# Mutating a nanobody against a DUF2089 protein

The starting design is a 113-residue nanobody (VHH) that lies along a helix of its target, a DUF2089 domain-containing protein from Ruegeria sp. ANG-R.

Target sequence: MSVSRISCDMCNLHIEGPQHMPPLVRLAREDMALAEAFVLSGGNLKDLAQTLGITYPTLRKRLDAMIENLRAEIALDKQKVSQVLADIESGKIDPERGIHLLREINHDN

Starting design: QVQLQESGGGLVQAGGSLRLSCAASGNTLSLNVLGWYRQAPGKEREFVAAINYGGNTVYADSVKGRFTISRDNAKNTVYLQMNSLKPEDTAVYYCASLAKGYWGQGTQVTVSS

The predicted pose of the binder on its target:
Amino acid sequence: MSVSRISCDMCNLHIEGPQHMPPLVRLAREDMALAEAFVLSGGNLKDLAQTLGITYPTLRKRLDAMIENLRAEIALDKQKVSQVLADIESGKIDPERGIHLLREINHDN
Amino acid sequence: QVQLQESGGGLVQAGGSLRLSCAASGNTLSLNVLGWYRQAPGKEREFVAAINYGGNTVYADSVKGRFTISRDNAKNTVYLQMNSLKPEDTAVYYCASLAKGYWGQGTQVTVSS
Repeated sequence: MSVSRISCDMCNLHIEGPQHMPPLVRLAREDMALAEAFVLSGGNLKDLAQTLGITYPTLRKRLDAMIENLRAEIALDKQKVSQVLADIESGKIDPERGIHLLREINHDN
Repeated sequence: QVQLQESGGGLVQAGGSLRLSCAASGNTLSLNVLGWYRQAPGKEREFVAAINYGGNTVYADSVKGRFTISRDNAKNTVYLQMNSLKPEDTAVYYCASLAKGYWGQGTQVTVSS
């Protein structure tokens, strides 16, 4: 199975079709669920731990791991950008295709 | 605590192949993106390749088309298949977590002409 649409309710973002996805949606299901719950708690970790039925230290450990995984996905995108720029410079891909790929990775202007 | 252990390094002639493995153990919650870096004597450590849990990959220009990174999520193990090796690929290869400073001890790869 493949992902055909990804939405971020908090950032009003929709991504259609099998393509590059933002770092947050590349997290494992457990990490993505935790990130959603954290946002819904408004950042109140004591309330979040109570809602999830776990201890605060356990929540902290899971949050730290999720944050590390999110940072790793962001770092992966930085490496992809570097690769696309190198491919443009070397002529392996044409500049218009390269610019399109960069916009897909950055998902902005 | 995550522990990363590399294996599969060695001496190989130019044009040859090696397959490196990296087994991860300990607190594996932080293993979404794993990769390989390498460091030749007198040079800075450089990025080689990375793979995320979903199989998305990135390669350095110098190895693209010759190296293939893969992973077995059930075993928390990442592999680097290195083909068409060149003397310039001679280095200590490190398995690493991309976001955190978790590093293996390194495995020596030596490519002779």

All structures and binding changes here are computed predictions, not experimental observations. Numbering is sequential along each chain, and residues belong to the binder unless labeled as the target's.

CDR1 covers target A65 to E73, with backbone hydrogen bonds to target N69. CDR3 meets target E68, R71, A72, A75 and L76, while CDR2 reaches from target E73 to K80. The framework continues along the helix: F47 rests on target Q79, D61 hydrogen-bonds to target Q83, and K64 forms a salt bridge with target D87, which also lies near the like-charged D61.

Each mutant is made from and compared with the baseline, the best design so far.

## A50S+K100I

A50 in CDR2 only grazes target L76, while K100 in CDR3 lies against target E68 and forms a salt bridge with it. The A50S+K100I mutant is predicted to bind far less strongly and is dropped.

No reliable pose emerges. Isoleucine cannot pair with the glutamate's charge, a plausible cost, but its effect cannot be separated from that of A50S.

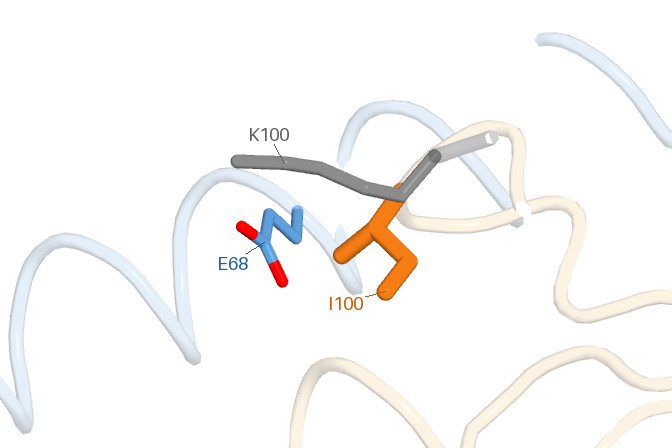
K100I laid onto the earlier pose beside target E68, with the old side chain gray, the new one orange and target residues blue. In every panel, a dashed line is a polar contact in that particular model; the text counts only contacts that most of the models share.

## N27W+N32D

In CDR1, N27 has no lasting contact, whereas N32 rests on target N69, bonds to it through the backbone and hydrogen-bonds to target E73. For this mutant, computed binding deteriorates sharply, and the baseline stays.

The binder cannot be placed with confidence. Aspartate may be repelled by target E73, although the bulky tryptophan could also disturb the loop.

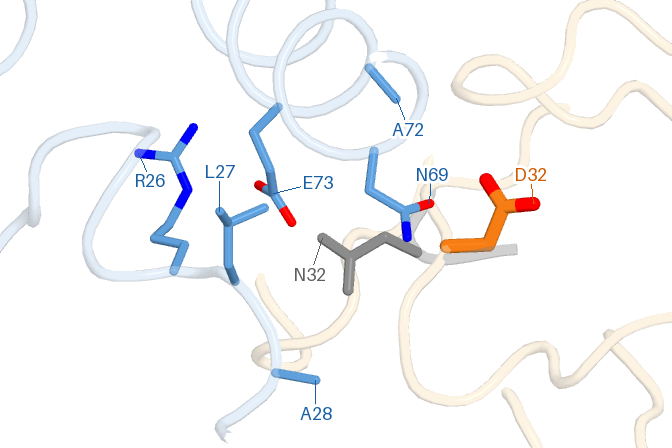
N32D laid onto the earlier pose, with target R26, A28, N69 and E73.

## V33T

V33 in CDR1 sits against target A72 and E73. According to the prediction, V33T makes the binder much worse at holding the target, so valine stays.

There is no dependable pose to inspect. Threonine has nearly the shape of valine but swaps a methyl for a hydroxyl, which suggests that this spot tolerates polarity poorly.

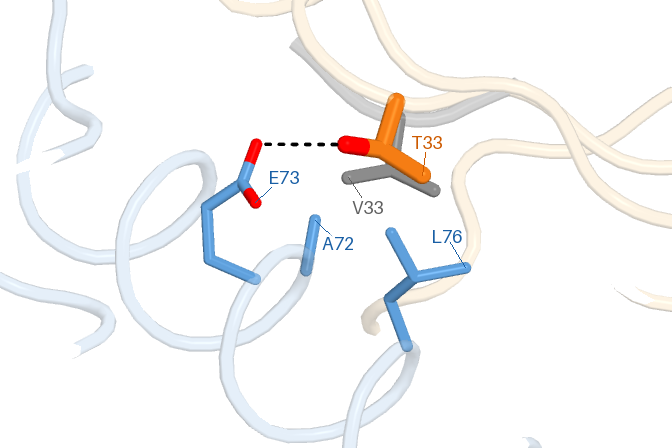
V33T with target A72, E73 and L76.

## V33N

The same valine, over target A72 and E73, now becomes asparagine. Predicted affinity goes down steeply, and the mutation is discarded.

Again the pose is uncertain. As with threonine, a polar group may be giving up water without finding a good partner on the helix.

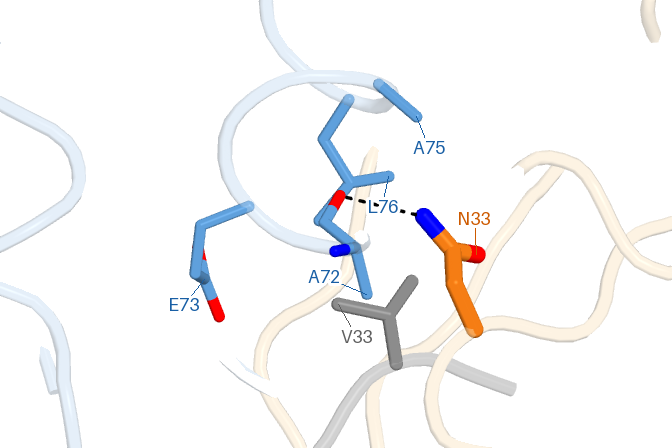
V33N with target A72, E73, A75 and L76.

## L98F

L98 in CDR3 contacts target A75 and L76. Introducing L98F increases the binder's predicted affinity, and this mutant becomes the baseline.

F98 keeps those contacts and adds target A72, while Y53 in CDR2 settles onto target A28. The larger ring probably covers more of the nonpolar patch formed by the alanines and leucine.

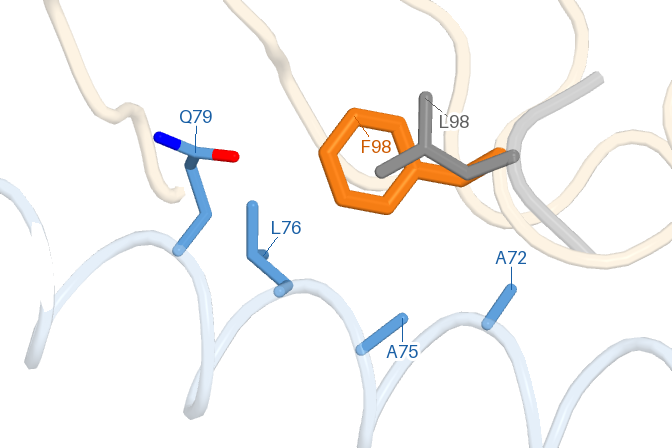
L98F with target A72, A75, L76 and Q79.

## G54N

G54 in CDR2 makes a backbone hydrogen bond to target S2. The modeled complex suggests that G54N leaves binding about the same, so it is not carried forward.

N54 bonds to the backbone of target R26 instead. Exchanging one polar contact for another seems to be an even trade.

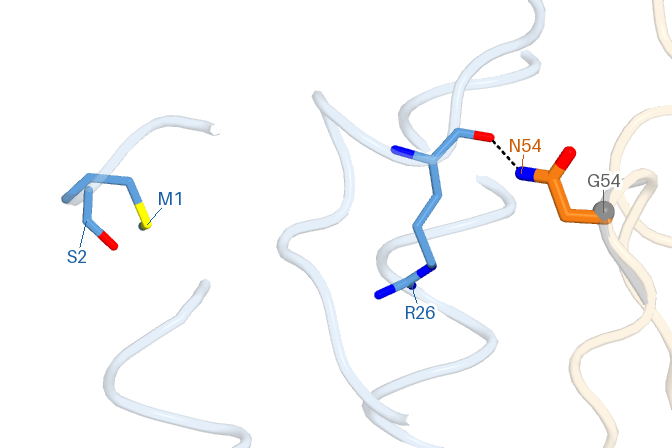
G54N with target M1, S2 and R26.

## F98M

F98 spans target A72, A75 and L76. The F98M mutant is predicted to bind less strongly, and phenylalanine remains.

M98 holds the alanines but loses target L76. V33 also leaves that leucine, and Y53 leaves target A28. In this background, the slimmer, flexible side chain appears to support the surrounding packing less well.

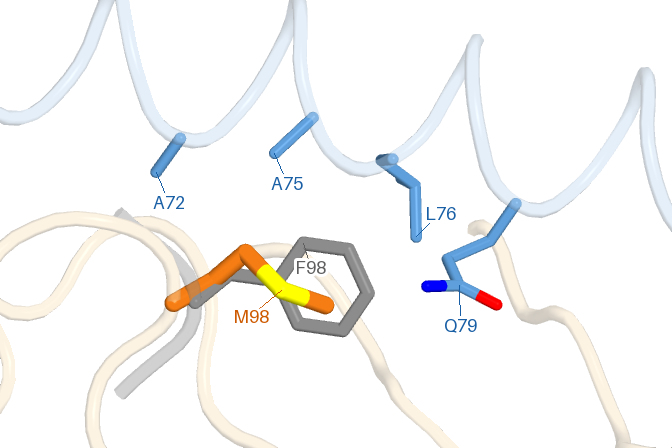
F98M with target A72, A75, L76 and Q79.

## N52E

N52 in CDR2 hydrogen-bonds to target E73 and lies against both it and target L76. For the N52E mutant, binding is expected to deteriorate greatly, leaving the baseline unchanged.

No convincing pose results. Glutamate lacks asparagine's hydrogen-bond donor and would put a negative charge beside target E73, so repulsion is a likely cause.

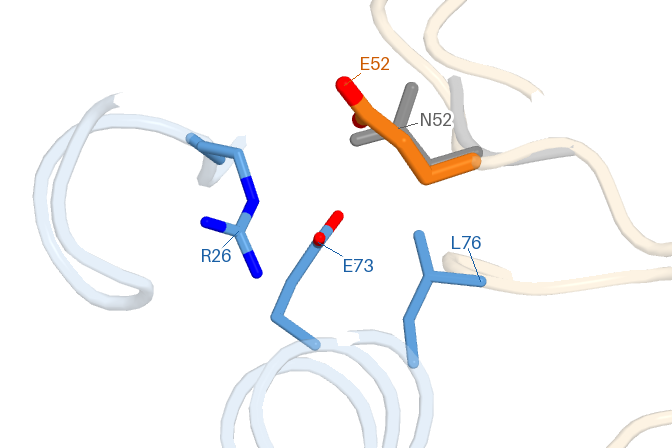
N52E laid onto the earlier pose, with target R26, E73 and L76.

## S30H+F98V

S30 in CDR1 now only brushes target A65, E68 and N69, while F98 covers target A72, A75 and L76. According to the prediction, S30H+F98V makes the binder far worse at holding the target. Neither mutation is kept.

The new contacts cannot be read reliably. Valine may be too short to span the patch, and histidine may crowd the helix, but neither is tested alone.

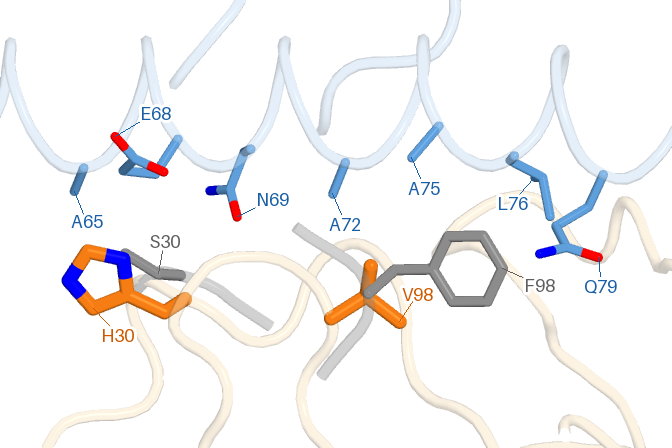
S30H+F98V with target A65, E68, N69, A72, A75 and L76.

## G54N+V58Y+A99S

In CDR2, the G54 backbone bonds to target S2, and V58 contacts target L76, Q79 and K80. A99 in CDR3 skims target E68 and A72. Predicted affinity for the triple mutant goes up, and all three mutations join L98F in the baseline.

N54 touches target M1 and bonds to the backbone of target R26 and L27. Y58 lies on target L76, K80 and Q83, and S99 sits more snugly on target E68 and A72. These gains apparently outweigh the loss of N52's packing and K64's salt bridge. G54N alone is about neutral, so the benefit probably needs at least one of its companions.

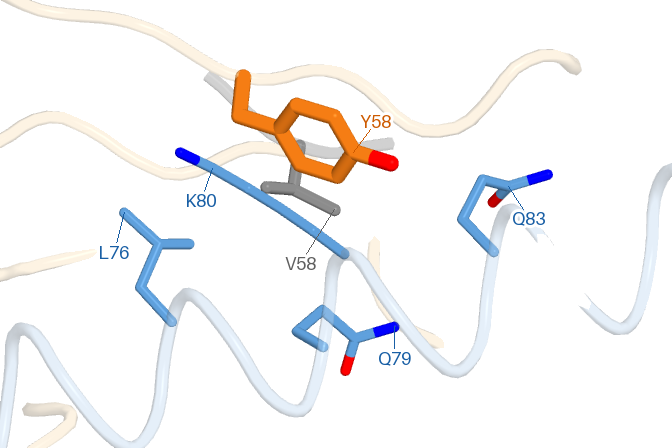
V58Y with target L76, Q79, K80 and Q83.

## G101R

G101 in CDR3 makes no persistent contact with the target. Introducing G101R decreases predicted affinity, so glycine stays.

R101 only just reaches target E68 and forms no salt bridge. S30 and S99 gain interactions with that glutamate, but packing is lost between K100 and target E68, F98 and target A72, and L29 and target A65. Accommodating arginine may cost more than its charge returns.

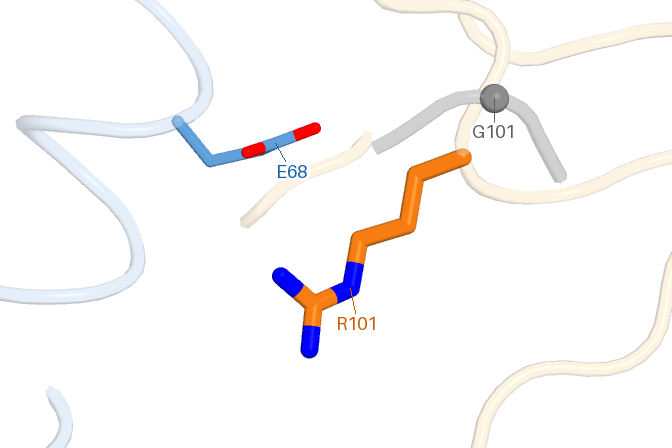
G101R with target E68.

## N32L

In this baseline, N32 hydrogen-bonds to target D31 and retains its packing and backbone bond with target N69. The modeled complex suggests that N32L loosens binding substantially, and it is set aside.

No trustworthy pose is found. Leucine is similar in size, but its side chain cannot hydrogen-bond, which points to a need for the amide in these polar surroundings.

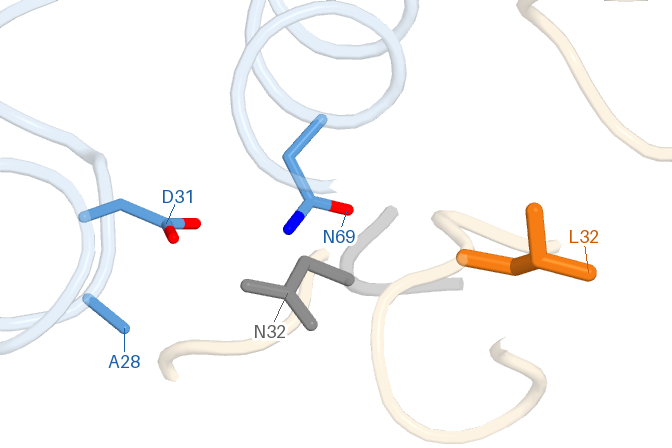
N32L with target A28, D31 and N69.

## L29F+Y58Q

L29 in CDR1 contacts target K61 and A65, with a backbone bond to target N69. Y58 lies along target L76, K80 and Q83. The double mutant is expected to bind much less strongly and is dropped.

F29 keeps the backbone bond and trades target K61 for R62. Q58 bonds to the backbone of target L76 but lacks the tyrosine's packing. Elsewhere, N52 gains a bond to the backbone of target R26, and F98 loses target A75. Reduced coverage of the helix may explain the decline, though either mutation could be responsible.

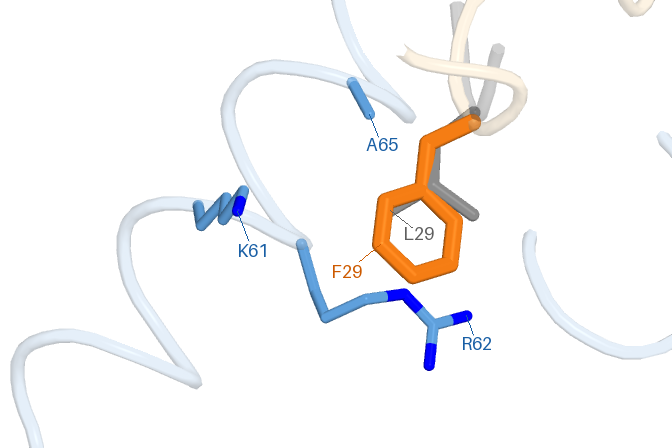
L29F with target K61, R62 and A65.

## S30R

S30 has only glancing contact with target A65, E68 and N69. For the S30R mutant, predicted binding persists about unchanged, and the baseline keeps serine.

R30 forms a salt bridge with target D31 and a backbone bond to target N69. L29, however, loses its own bond to that asparagine and its contact with target K61. Gains and losses seem to cancel.

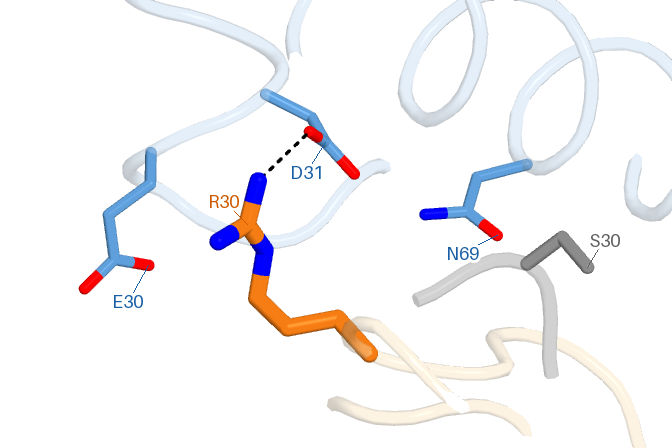
S30R with the old binder laid onto the new pose, near target E30, D31 and N69.

## V33L

V33 now nestles against target A72, E73 and L76. According to the prediction, V33L makes the binder far worse at holding the target, so valine is retained.

The mutant has no well-defined pose. Leucine is nonpolar but longer and differently branched. Taken with V33T and V33N, this suggests that the site selects for both shape and hydrophobicity.

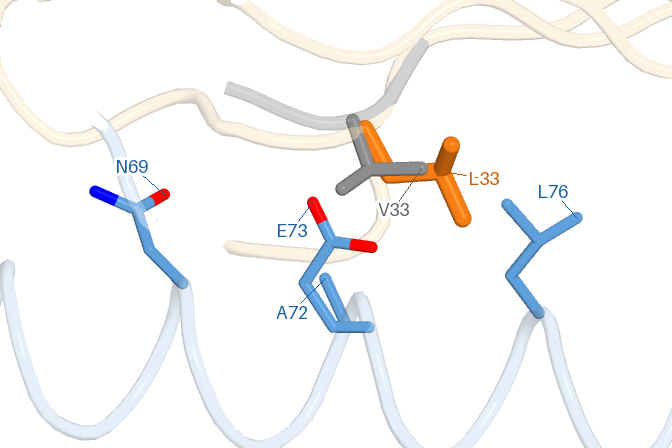
V33L laid onto the earlier pose, with target N69, A72, E73 and L76.

## F98M+S99N

F98 contacts target A72, A75, L76 and Q79, and S99 rests on target E68 and A72. Predicted affinity for F98M+S99N goes up, and both mutations enter the baseline.

N99 keeps serine's contacts, hydrogen-bonds to target E68 and reaches target R71. M98 gives up target Q79 but this time retains target L76. S30 gains packing with target E68 and D61 with target Q83, while L29 loses its packing. Since F98M alone is unfavorable in an earlier baseline, the longer polar side chain at 99 may supply the gain, but the changed background prevents a clean assignment.

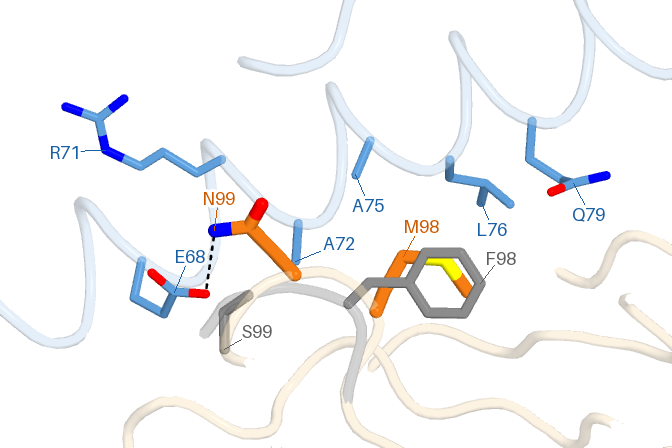
F98M+S99N with target E68, R71, A72, A75, L76 and Q79.

## N32H+N99S

N32 bonds to target D31 and N69, while N99 bonds to target E68 and touches target R71 and A72. Introducing N32H+N99S greatly decreases predicted affinity, and neither mutation is kept.

The binder shifts, leaving H32 and S99 without stable contacts, and S30 and Y53 lose their packing. Serine at 99 is tolerated in an earlier baseline, so histidine is the likelier cause, although it is not tested alone.

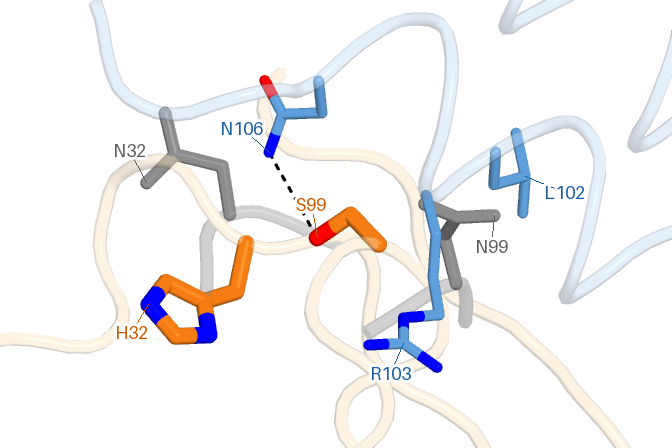
N32H+N99S with the old binder laid onto the new pose, showing target L102, R103 and N106.

## The final design

The best design carries G54N+V58Y+L98M+A99N. It is predicted to bind far better than the start, with moderate confidence in the modeled interface.

Final sequence: QVQLQESGGGLVQAGGSLRLSCAASGNTLSLNVLGWYRQAPGKEREFVAAINYNGNTYYADSVKGRFTISRDNAKNTVYLQMNSLKPEDTAVYYCASMNKGYWGQGTQVTVSS

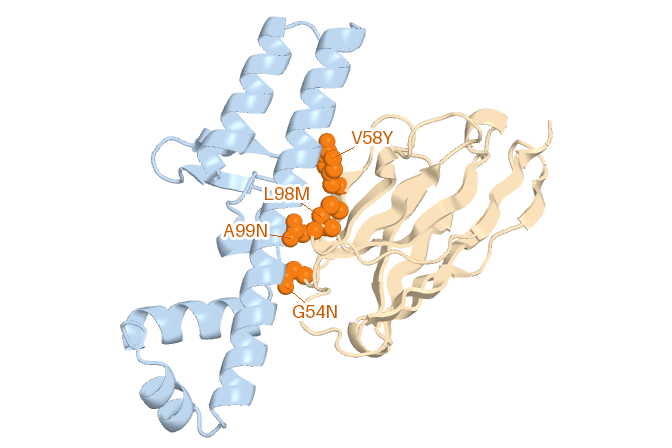
The whole final complex, with the target pale blue, the binder pale orange and side chains that differ from the start as orange spheres.

## What this target wants from a binder

The predictions favor nonpolar cover over target A72, A75 and L76. Position 33 does best with compact valine, and polar or longer replacements fare much worse. Position 98 suits a large hydrophobic side chain: phenylalanine, or methionine in the background that includes N99.

Around this patch, they favor neutral amides: N32 at target D31 and N69, N52 at target E73, and N99 at target E68. Y58 over target L76 and K80 and N54 against the backbone of target R26 and L27 extend the interface, although gains at 54, 58 and 99 appear only in combinations.

The predictions argue against acidic side chains near target E73 and against replacing N32, and more tentatively against losing K100 or Y58. Adding arginine near an acidic target residue brings no predicted benefit at 30 and a loss at 101, so a new contact has to be weighed against those it displaces.